# Swap by swap: a nanobody against a Eubacteriales transporter

The target is a transporter from Eubacteriales.

Target sequence: MFNLFNQSRANRRPPSGPPPNFVPTKGQGKKMNLNAAPLGGNNPATMAVDPGAIFPCVNRFVYIWPTNGPGFWAFVTFVGRRSIAGWRFGRRGFRYFGMDLRNIEEFFCN

Starting nanobody, numbered sequentially along the chain: EVQLVESGGGVVQPGGSLRLSCVASRITLSDDWVAWYRQTPGNQRDWLATIESADRIEYADSVKGRFTVSRDNAKNTVYLQMNSLRPEDTALYYCRDDDYDYWGQGTLVTVSS

All structures and outcomes here are computed predictions, untested by experiment.

## Trial 1: Asp32Gly/Trp33Ile

Think of Asp32Gly/Trp33Ile as a predicted downgrade to binding against the reference, meaning the best design so far, here the starting nanobody. In the CDR1 loop, Asp32 forms a salt bridge with target Arg91, while Trp33 rests against target Gly90 and Arg91. The swaps remove a charge and a broad ring, and the variant cannot be placed reliably. Neither is kept.

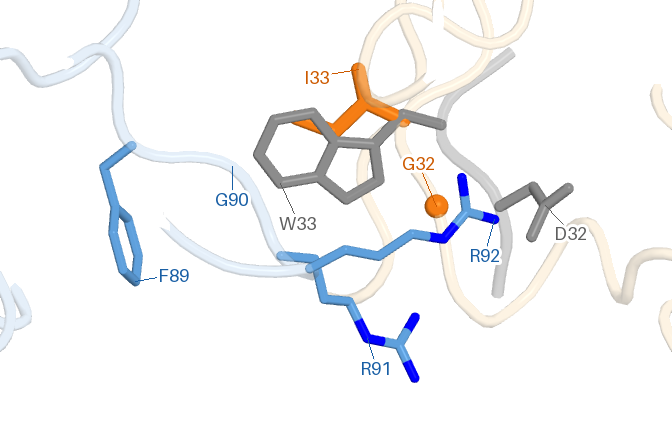
Asp32Gly/Trp33Ile near target Phe89, Gly90, Arg91 and Arg92, with old side chains gray, new ones orange and target residues blue. Throughout, dashed lines are the polar contacts of just the one model drawn; the text goes by what most predictions agree on, which may be fewer bonds.

## Trial 2: Arg56Ser/Asp99Lys

The Arg56Ser/Asp99Lys variant is predicted to associate far less readily than the reference. Arg56, in CDR2, only grazes target Val23, but Asp99, in CDR3, forms a salt bridge with target Arg92. Lysine plausibly turns that attraction into repulsion. No dependable binding mode emerges, and the reference stands.

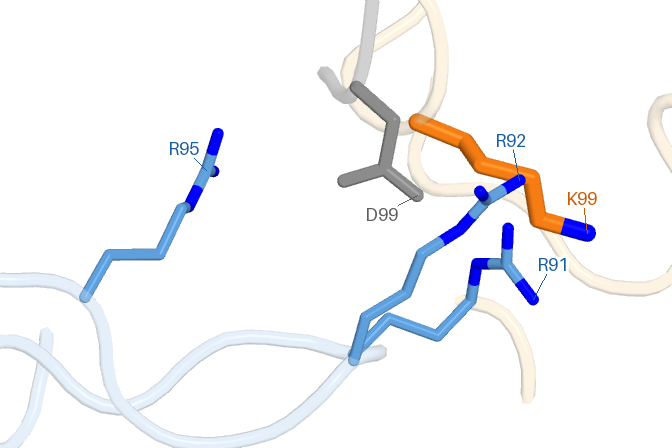
Asp99Lys, overlaid on the reference pose, with target Arg91, Arg92 and Arg95.

## Trial 3: Arg56His/Tyr100Trp

The predicted effect of Arg56His/Tyr100Trp on binding is strongly negative. Arg56 brushes target Val23, and CDR3's Tyr100 brushes target Arg92. Such faint contacts do not explain why the variant lacks a clear position on the target. Both swaps are dropped.

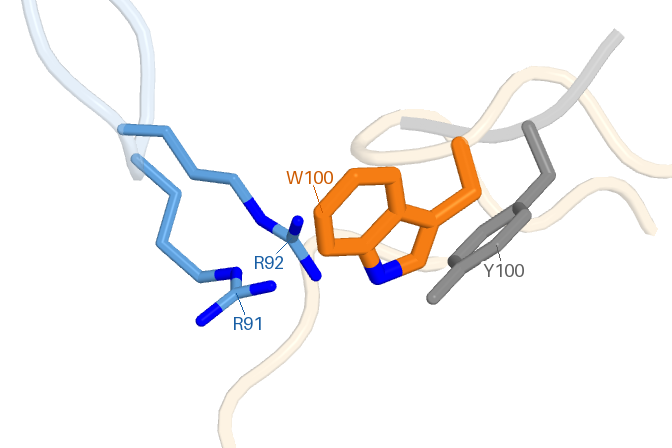
Tyr100Trp, overlaid on the reference pose, with target Arg91 and Arg92.

## Trial 4: Asp31Thr/Arg56Ala

Asp31Thr/Arg56Ala appears highly detrimental to modelled binding and is discarded. CDR1's Asp31 lightly touches target Arg91, so threonine may forfeit some electrostatic attraction, while alanine lacks Arg56's reach toward target Val23. The new contacts cannot be assigned with confidence.

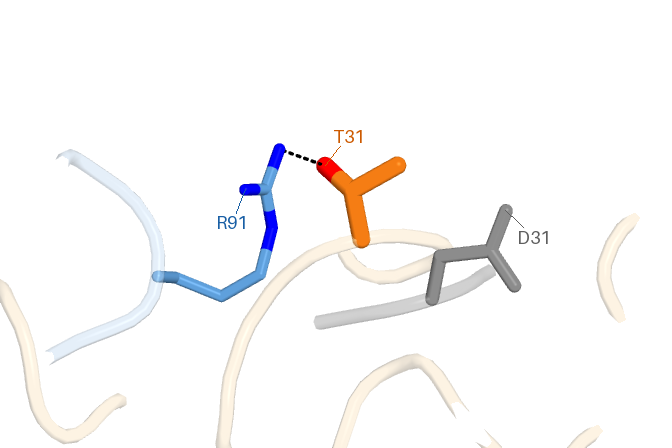
Asp31Thr beside target Arg91.

## Trial 5: Asp32Trp/Asp98Ile

With Asp32Trp/Asp98Ile, affinity is expected to increase. Asp32 and CDR3's Asp98 give up salt bridges to target Arg91 and Arg95, respectively, and their replacements only skim those arginines. The contacts do not explain the gain, although exposed salt bridges often contribute little because water competes for the charges. This variant becomes the reference.

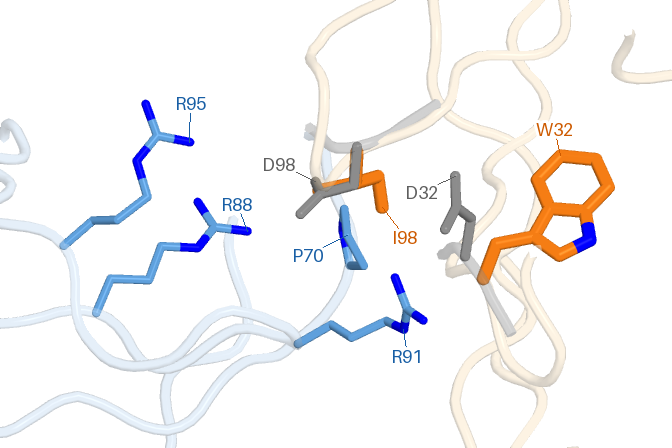
Asp32Trp/Asp98Ile with target Pro70, Arg88, Arg91 and Arg95.

## Trial 6: Asp31Asn/Asp99Asn

Think of Asp31Asn/Asp99Asn as a large downgrade to predicted binding. In the new reference, Asp31 makes a backbone hydrogen bond with target Arg91. Asp99 now lies against that same arginine, pairing with its charge and hydrogen-bonding to its backbone. Asparagine is similar in size but neutral, so the variant's uncertain placement suggests that charge matters at one or both positions. The reference stands.

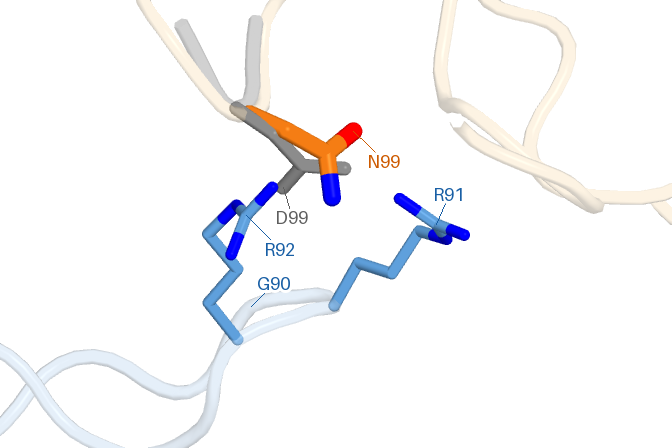
Asp99Asn, overlaid on the reference pose, with target Gly90, Arg91 and Arg92.

## Trial 7: Asp31Trp/Tyr100Trp

The Asp31Trp/Tyr100Trp variant is computed to associate much less readily and is set aside. Asp31 has its backbone bond with target Arg91, and Tyr100 now leans on target Arg92 and hydrogen-bonds to it. Bulky tryptophans may crowd this target loop, though there is no trustworthy pose to confirm it.

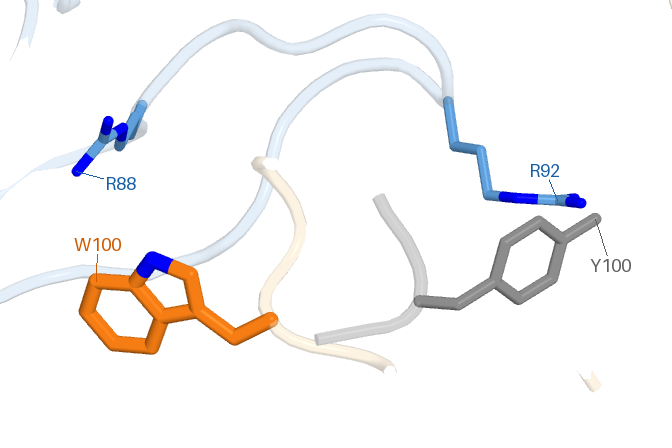
Tyr100Trp, overlaid on the reference pose, with target Arg88 and Arg92.

## Trial 8: Asp99Glu/Tyr100His

The effect of Asp99Glu/Tyr100His on computed binding is sharply negative. Glutamate keeps the charge, but its extra carbon may spoil Asp99's close fit to target Arg91. Histidine may also fall short of target Arg92, which tyrosine's hydroxyl can reach. The complex becomes ill-defined, and neither swap survives.

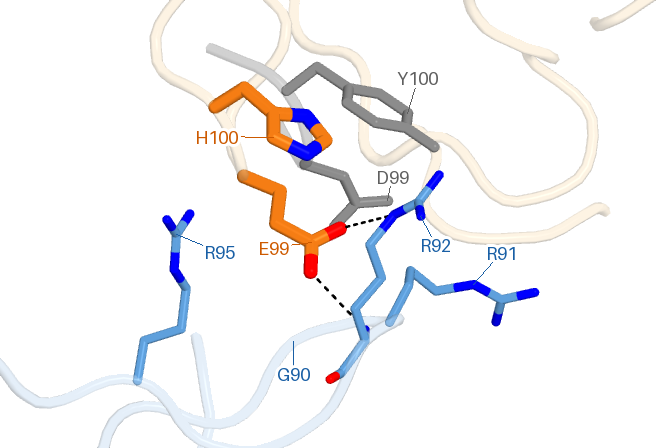
Asp99Glu/Tyr100His with target Gly90, Arg91, Arg92 and Arg95.

## Trial 9: Asp31Ser/Tyr100His

Asp31Ser/Tyr100His appears very harmful to predicted binding and is not kept. Serine removes a negative charge near target Arg91, and histidine again replaces the tyrosine bonded to target Arg92. Either could explain why no convincing pose remains, even with binder Asp99 intact.

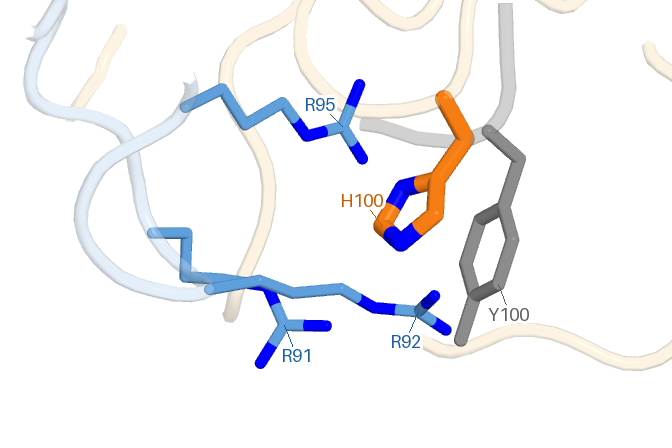
Tyr100His with target Arg91, Arg92 and Arg95.

## Trial 10: Leu29Ile/Glu58Val

With Leu29Ile/Glu58Val, affinity is expected to fall steeply. CDR1's Leu29 sits against target Arg91, while CDR2's Glu58 lies along target Pro70 and hydrogen-bonds to the backbone of target Gly71. Valine's side chain cannot make that bond, and isoleucine's different branching may disturb the packing. The variant's placement is unresolved, and the reference holds.

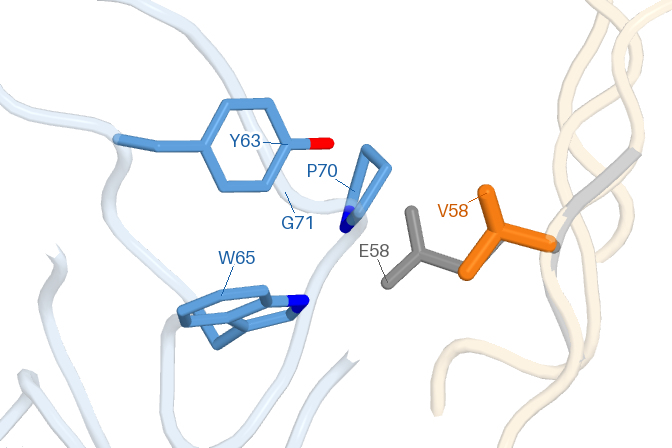
Glu58Val, overlaid on the reference pose, with target Tyr63, Trp65, Pro70 and Gly71.

## Trial 11: Leu29Met/Asp99Thr

Think of Leu29Met/Asp99Thr as a major downgrade to modelled binding. Both original residues contact target Arg91. Methionine remains hydrophobic, but threonine cannot form a salt bridge, a plausible though unisolated reason that no reliable complex emerges. The pair is dropped.

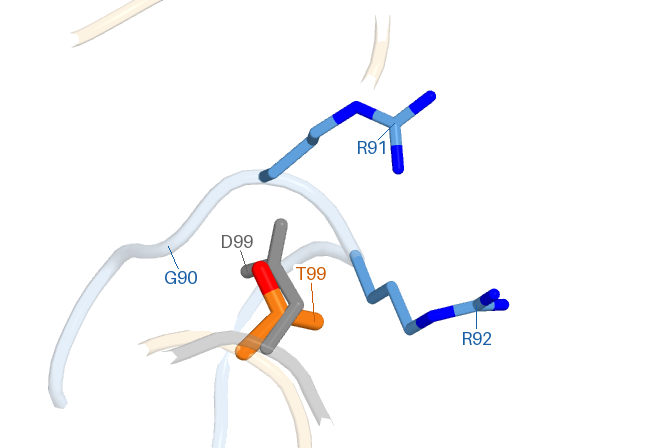
Asp99Thr, overlaid on the reference pose, with target Gly90, Arg91 and Arg92.

## Trial 12: Thr28Asp/Tyr100Asp

The Thr28Asp/Tyr100Asp variant is predicted to associate more readily than the reference. Position 28, in CDR1, has no lasting target contact before or after. Asp100 trades tyrosine's packing and hydrogen bond with target Arg92 for salt bridges to target Arg92 and Arg95, and binder Trp33 gains contact with target Phe89. Better charge matching is a reasonable inference, though Asp28 may also contribute. Both swaps join the reference.

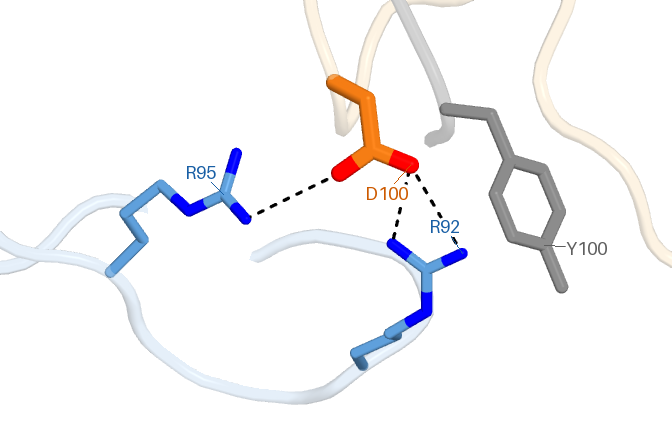
Tyr100Asp with target Arg92 and Arg95.

## Trial 13: Arg56Gln/Asp100Arg

The predicted effect of Arg56Gln/Asp100Arg on binding is strongly negative. Arg56 now rests on target Val23 and hydrogen-bonds to target Tyr63, contacts the shorter glutamine may miss. Arginine at 100 would meanwhile face like charges on target Arg92 and Arg95. The variant finds no clear orientation and is discarded.

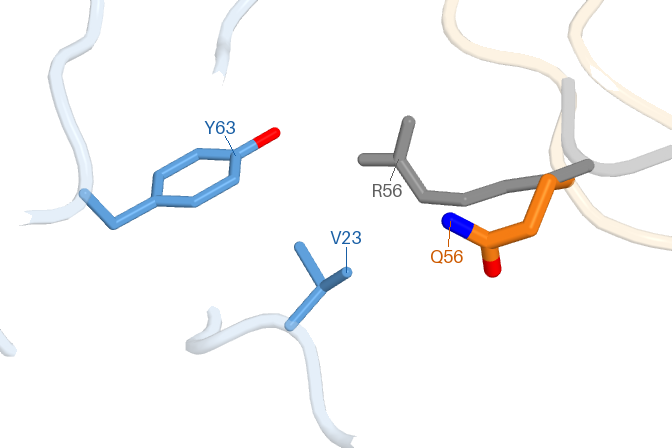
Arg56Gln, overlaid on the reference pose, with target Val23 and Tyr63.

## Trial 14: Ser53Ile/Arg56Tyr

Ser53Ile/Arg56Tyr appears severely detrimental to computed binding. CDR2's Ser53 just reaches target Arg91, where isoleucine would add nonpolar bulk. A rigid tyrosine may not reproduce flexible Arg56's contacts with target Val23 and Tyr63. The new arrangement is too uncertain to read, and the reference stays.

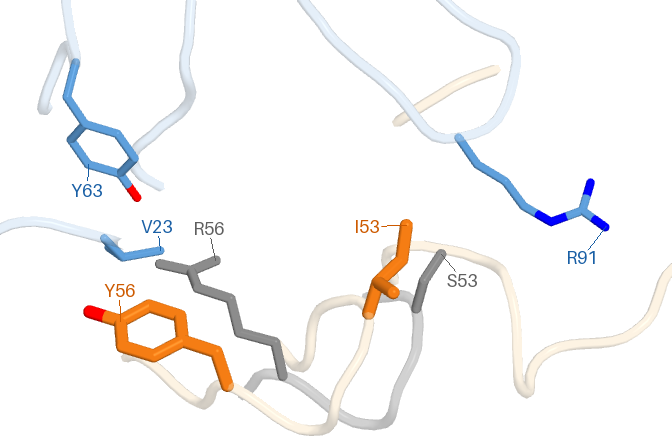
Ser53Ile/Arg56Tyr with target Val23, Tyr63 and Arg91.

## Trial 15: Glu58Asp/Asp100Ser

With Glu58Asp/Asp100Ser, affinity is expected to decrease. Asp58 preserves the hydrogen bond to target Gly71's backbone, but Ser100 loses the salt bridges to target Arg92 and Arg95 and finds no steady replacement. Binder Thr50 also loses its packing against target Pro70, and Asp99 its salt bridge to target Arg91. Closer contact between Trp32 and that arginine apparently cannot compensate. Neither swap is kept.

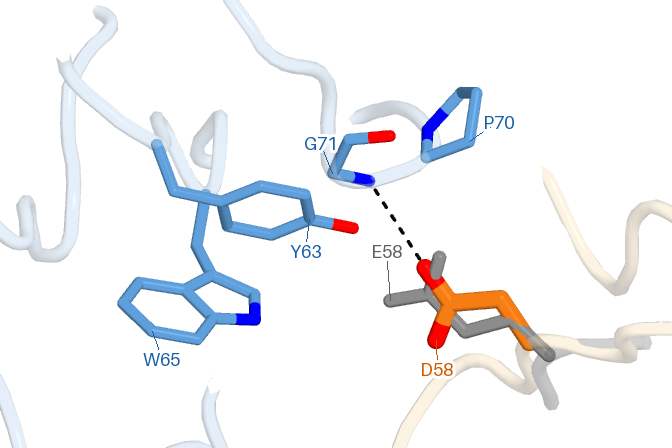
Glu58Asp with target Tyr63, Trp65, Pro70 and Gly71.

## Trial 16: Asp31Val/Glu58Arg

Think of Asp31Val/Glu58Arg as a steep downgrade to predicted binding. Valine removes an acid that now only grazes target Arg91. Arginine replaces the hydrogen-bond acceptor facing target Gly71's backbone with a longer, positive donor, probably a poor match. No credible pose results, and the reference stands.

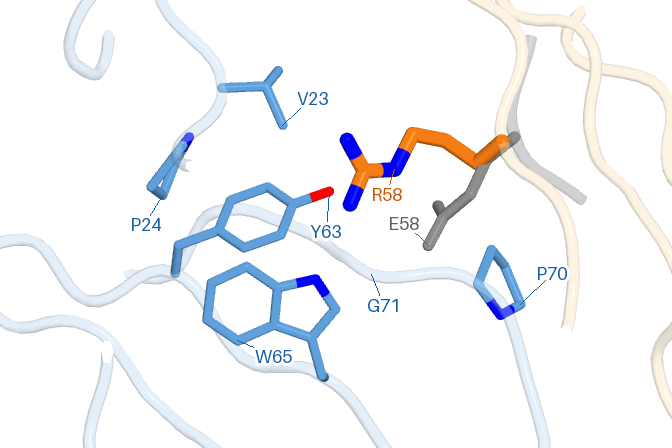
Glu58Arg with target Val23, Pro24, Tyr63, Trp65, Pro70 and Gly71.

## Trial 17: Asp31Lys/Asp99Thr

The Asp31Lys/Asp99Thr variant is modelled as associating far less readily and is set aside. In the reference, Asp99 grips target Arg91 and also makes a backbone hydrogen bond with target Arg95. Removing its charge while placing lysine near target Arg91 likely undermines the attraction, though the variant's own contacts are uncertain.

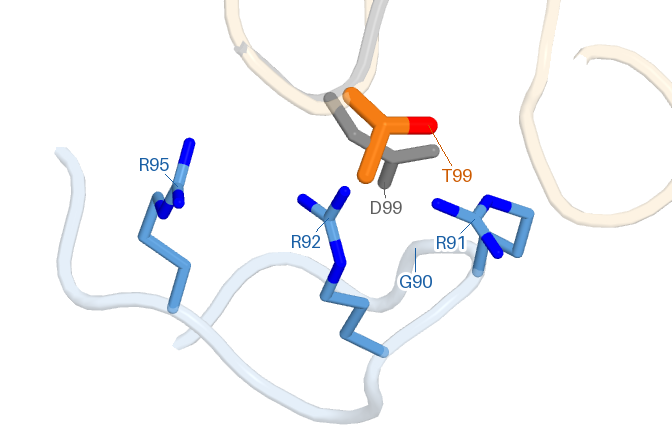
Asp99Thr, overlaid on the reference pose, with target Gly90, Arg91, Arg92 and Arg95.

## Trial 18: Glu52Phe/Ile57Thr

The effect of Glu52Phe/Ile57Thr, both in CDR2, on predicted binding is positive. Glu52 skims target Gly71, and Phe52 lightly touches target Pro70 as well; neither residue at 57 makes a persistent contact. The gains lie elsewhere: Trp32 settles against target Arg91, Glu58 hydrogen-bonds to target Tyr63, and Ile98 meets target Pro70. The pair may act indirectly by adjusting how the nanobody sits. Both swaps are carried forward.

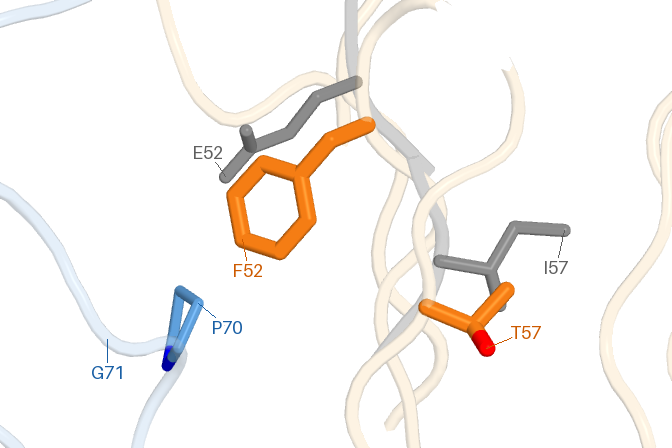
Glu52Phe/Ile57Thr with target Pro70 and Gly71.

## Trial 19: Trp32Asp/Thr57Ile

With Trp32Asp/Thr57Ile, affinity is expected to drop sharply. Both swaps restore starting residues, yet the variant cannot be positioned with confidence. Trp32's ring against target Arg91 may now be worth more than a possible salt bridge, or Thr57, with no steady target contact, may support CDR2's shape. The reference is unchanged.

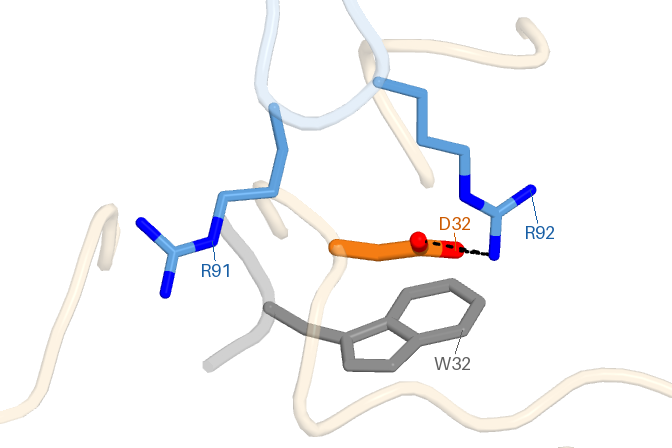
Trp32Asp with target Arg91 and Arg92.

## The final design

The best design combines Thr28Asp/Asp32Trp/Glu52Phe/Ile57Thr/Asp98Ile/Tyr100Asp. Its predicted binding is far better than the starting nanobody's, with moderate confidence in the interface.

Final sequence: EVQLVESGGGVVQPGGSLRLSCVASRIDLSDWWVAWYRQTPGNQRDWLATIFSADRTEYADSVKGRFTVSRDNAKNTVYLQMNSLRPEDTALYYCRDIDDDYWGQGTLVTVSS

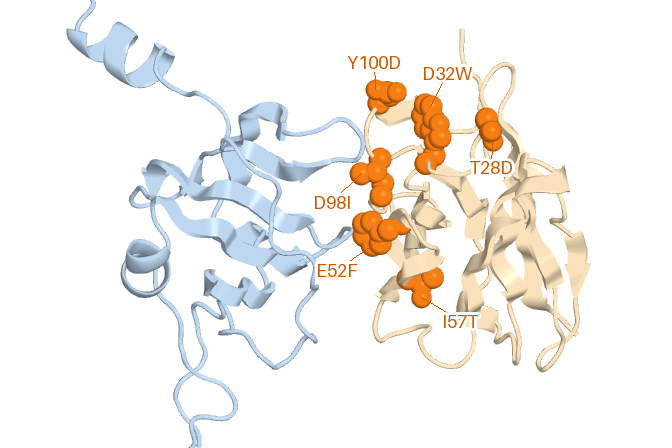
The final complex, with the target pale blue, the binder pale orange and side chains that differ from the start as orange spheres.

## What this target wants from a binder

Every trial pairs swaps, so preferences at single positions are inferences. Opposite target Arg91, Arg92 and Arg95, the predictions favor short acids in CDR3: Asp99 finally pairs with target Arg91, and Asp100 with target Arg92. They also favor broad rings in CDR1, with Trp32 against target Arg91 and Trp33 across target Phe89 to Arg91. Acids are not favored everywhere, since improved designs shed them at binder positions 32, 52 and 98.

Around the target's Asn68 to Gly71 loop, the predictions favor close packing and hydrogen bonds. Binder Trp47, Thr50 and Ile98 cover target Pro70, and the unchanged framework residues Arg45 and Trp47 make backbone hydrogen bonds with target Asn68. Glu58 supplies an acceptor for target Tyr63 and Gly71, while the long Arg56 reaches target Val23.

The predictions argue against neutralizing or lengthening binder Asp99, putting positive charge at 58, 99 or 100, and replacing Asp31 or Arg56, whose modest contacts make them look more dispensable than their variants suggest.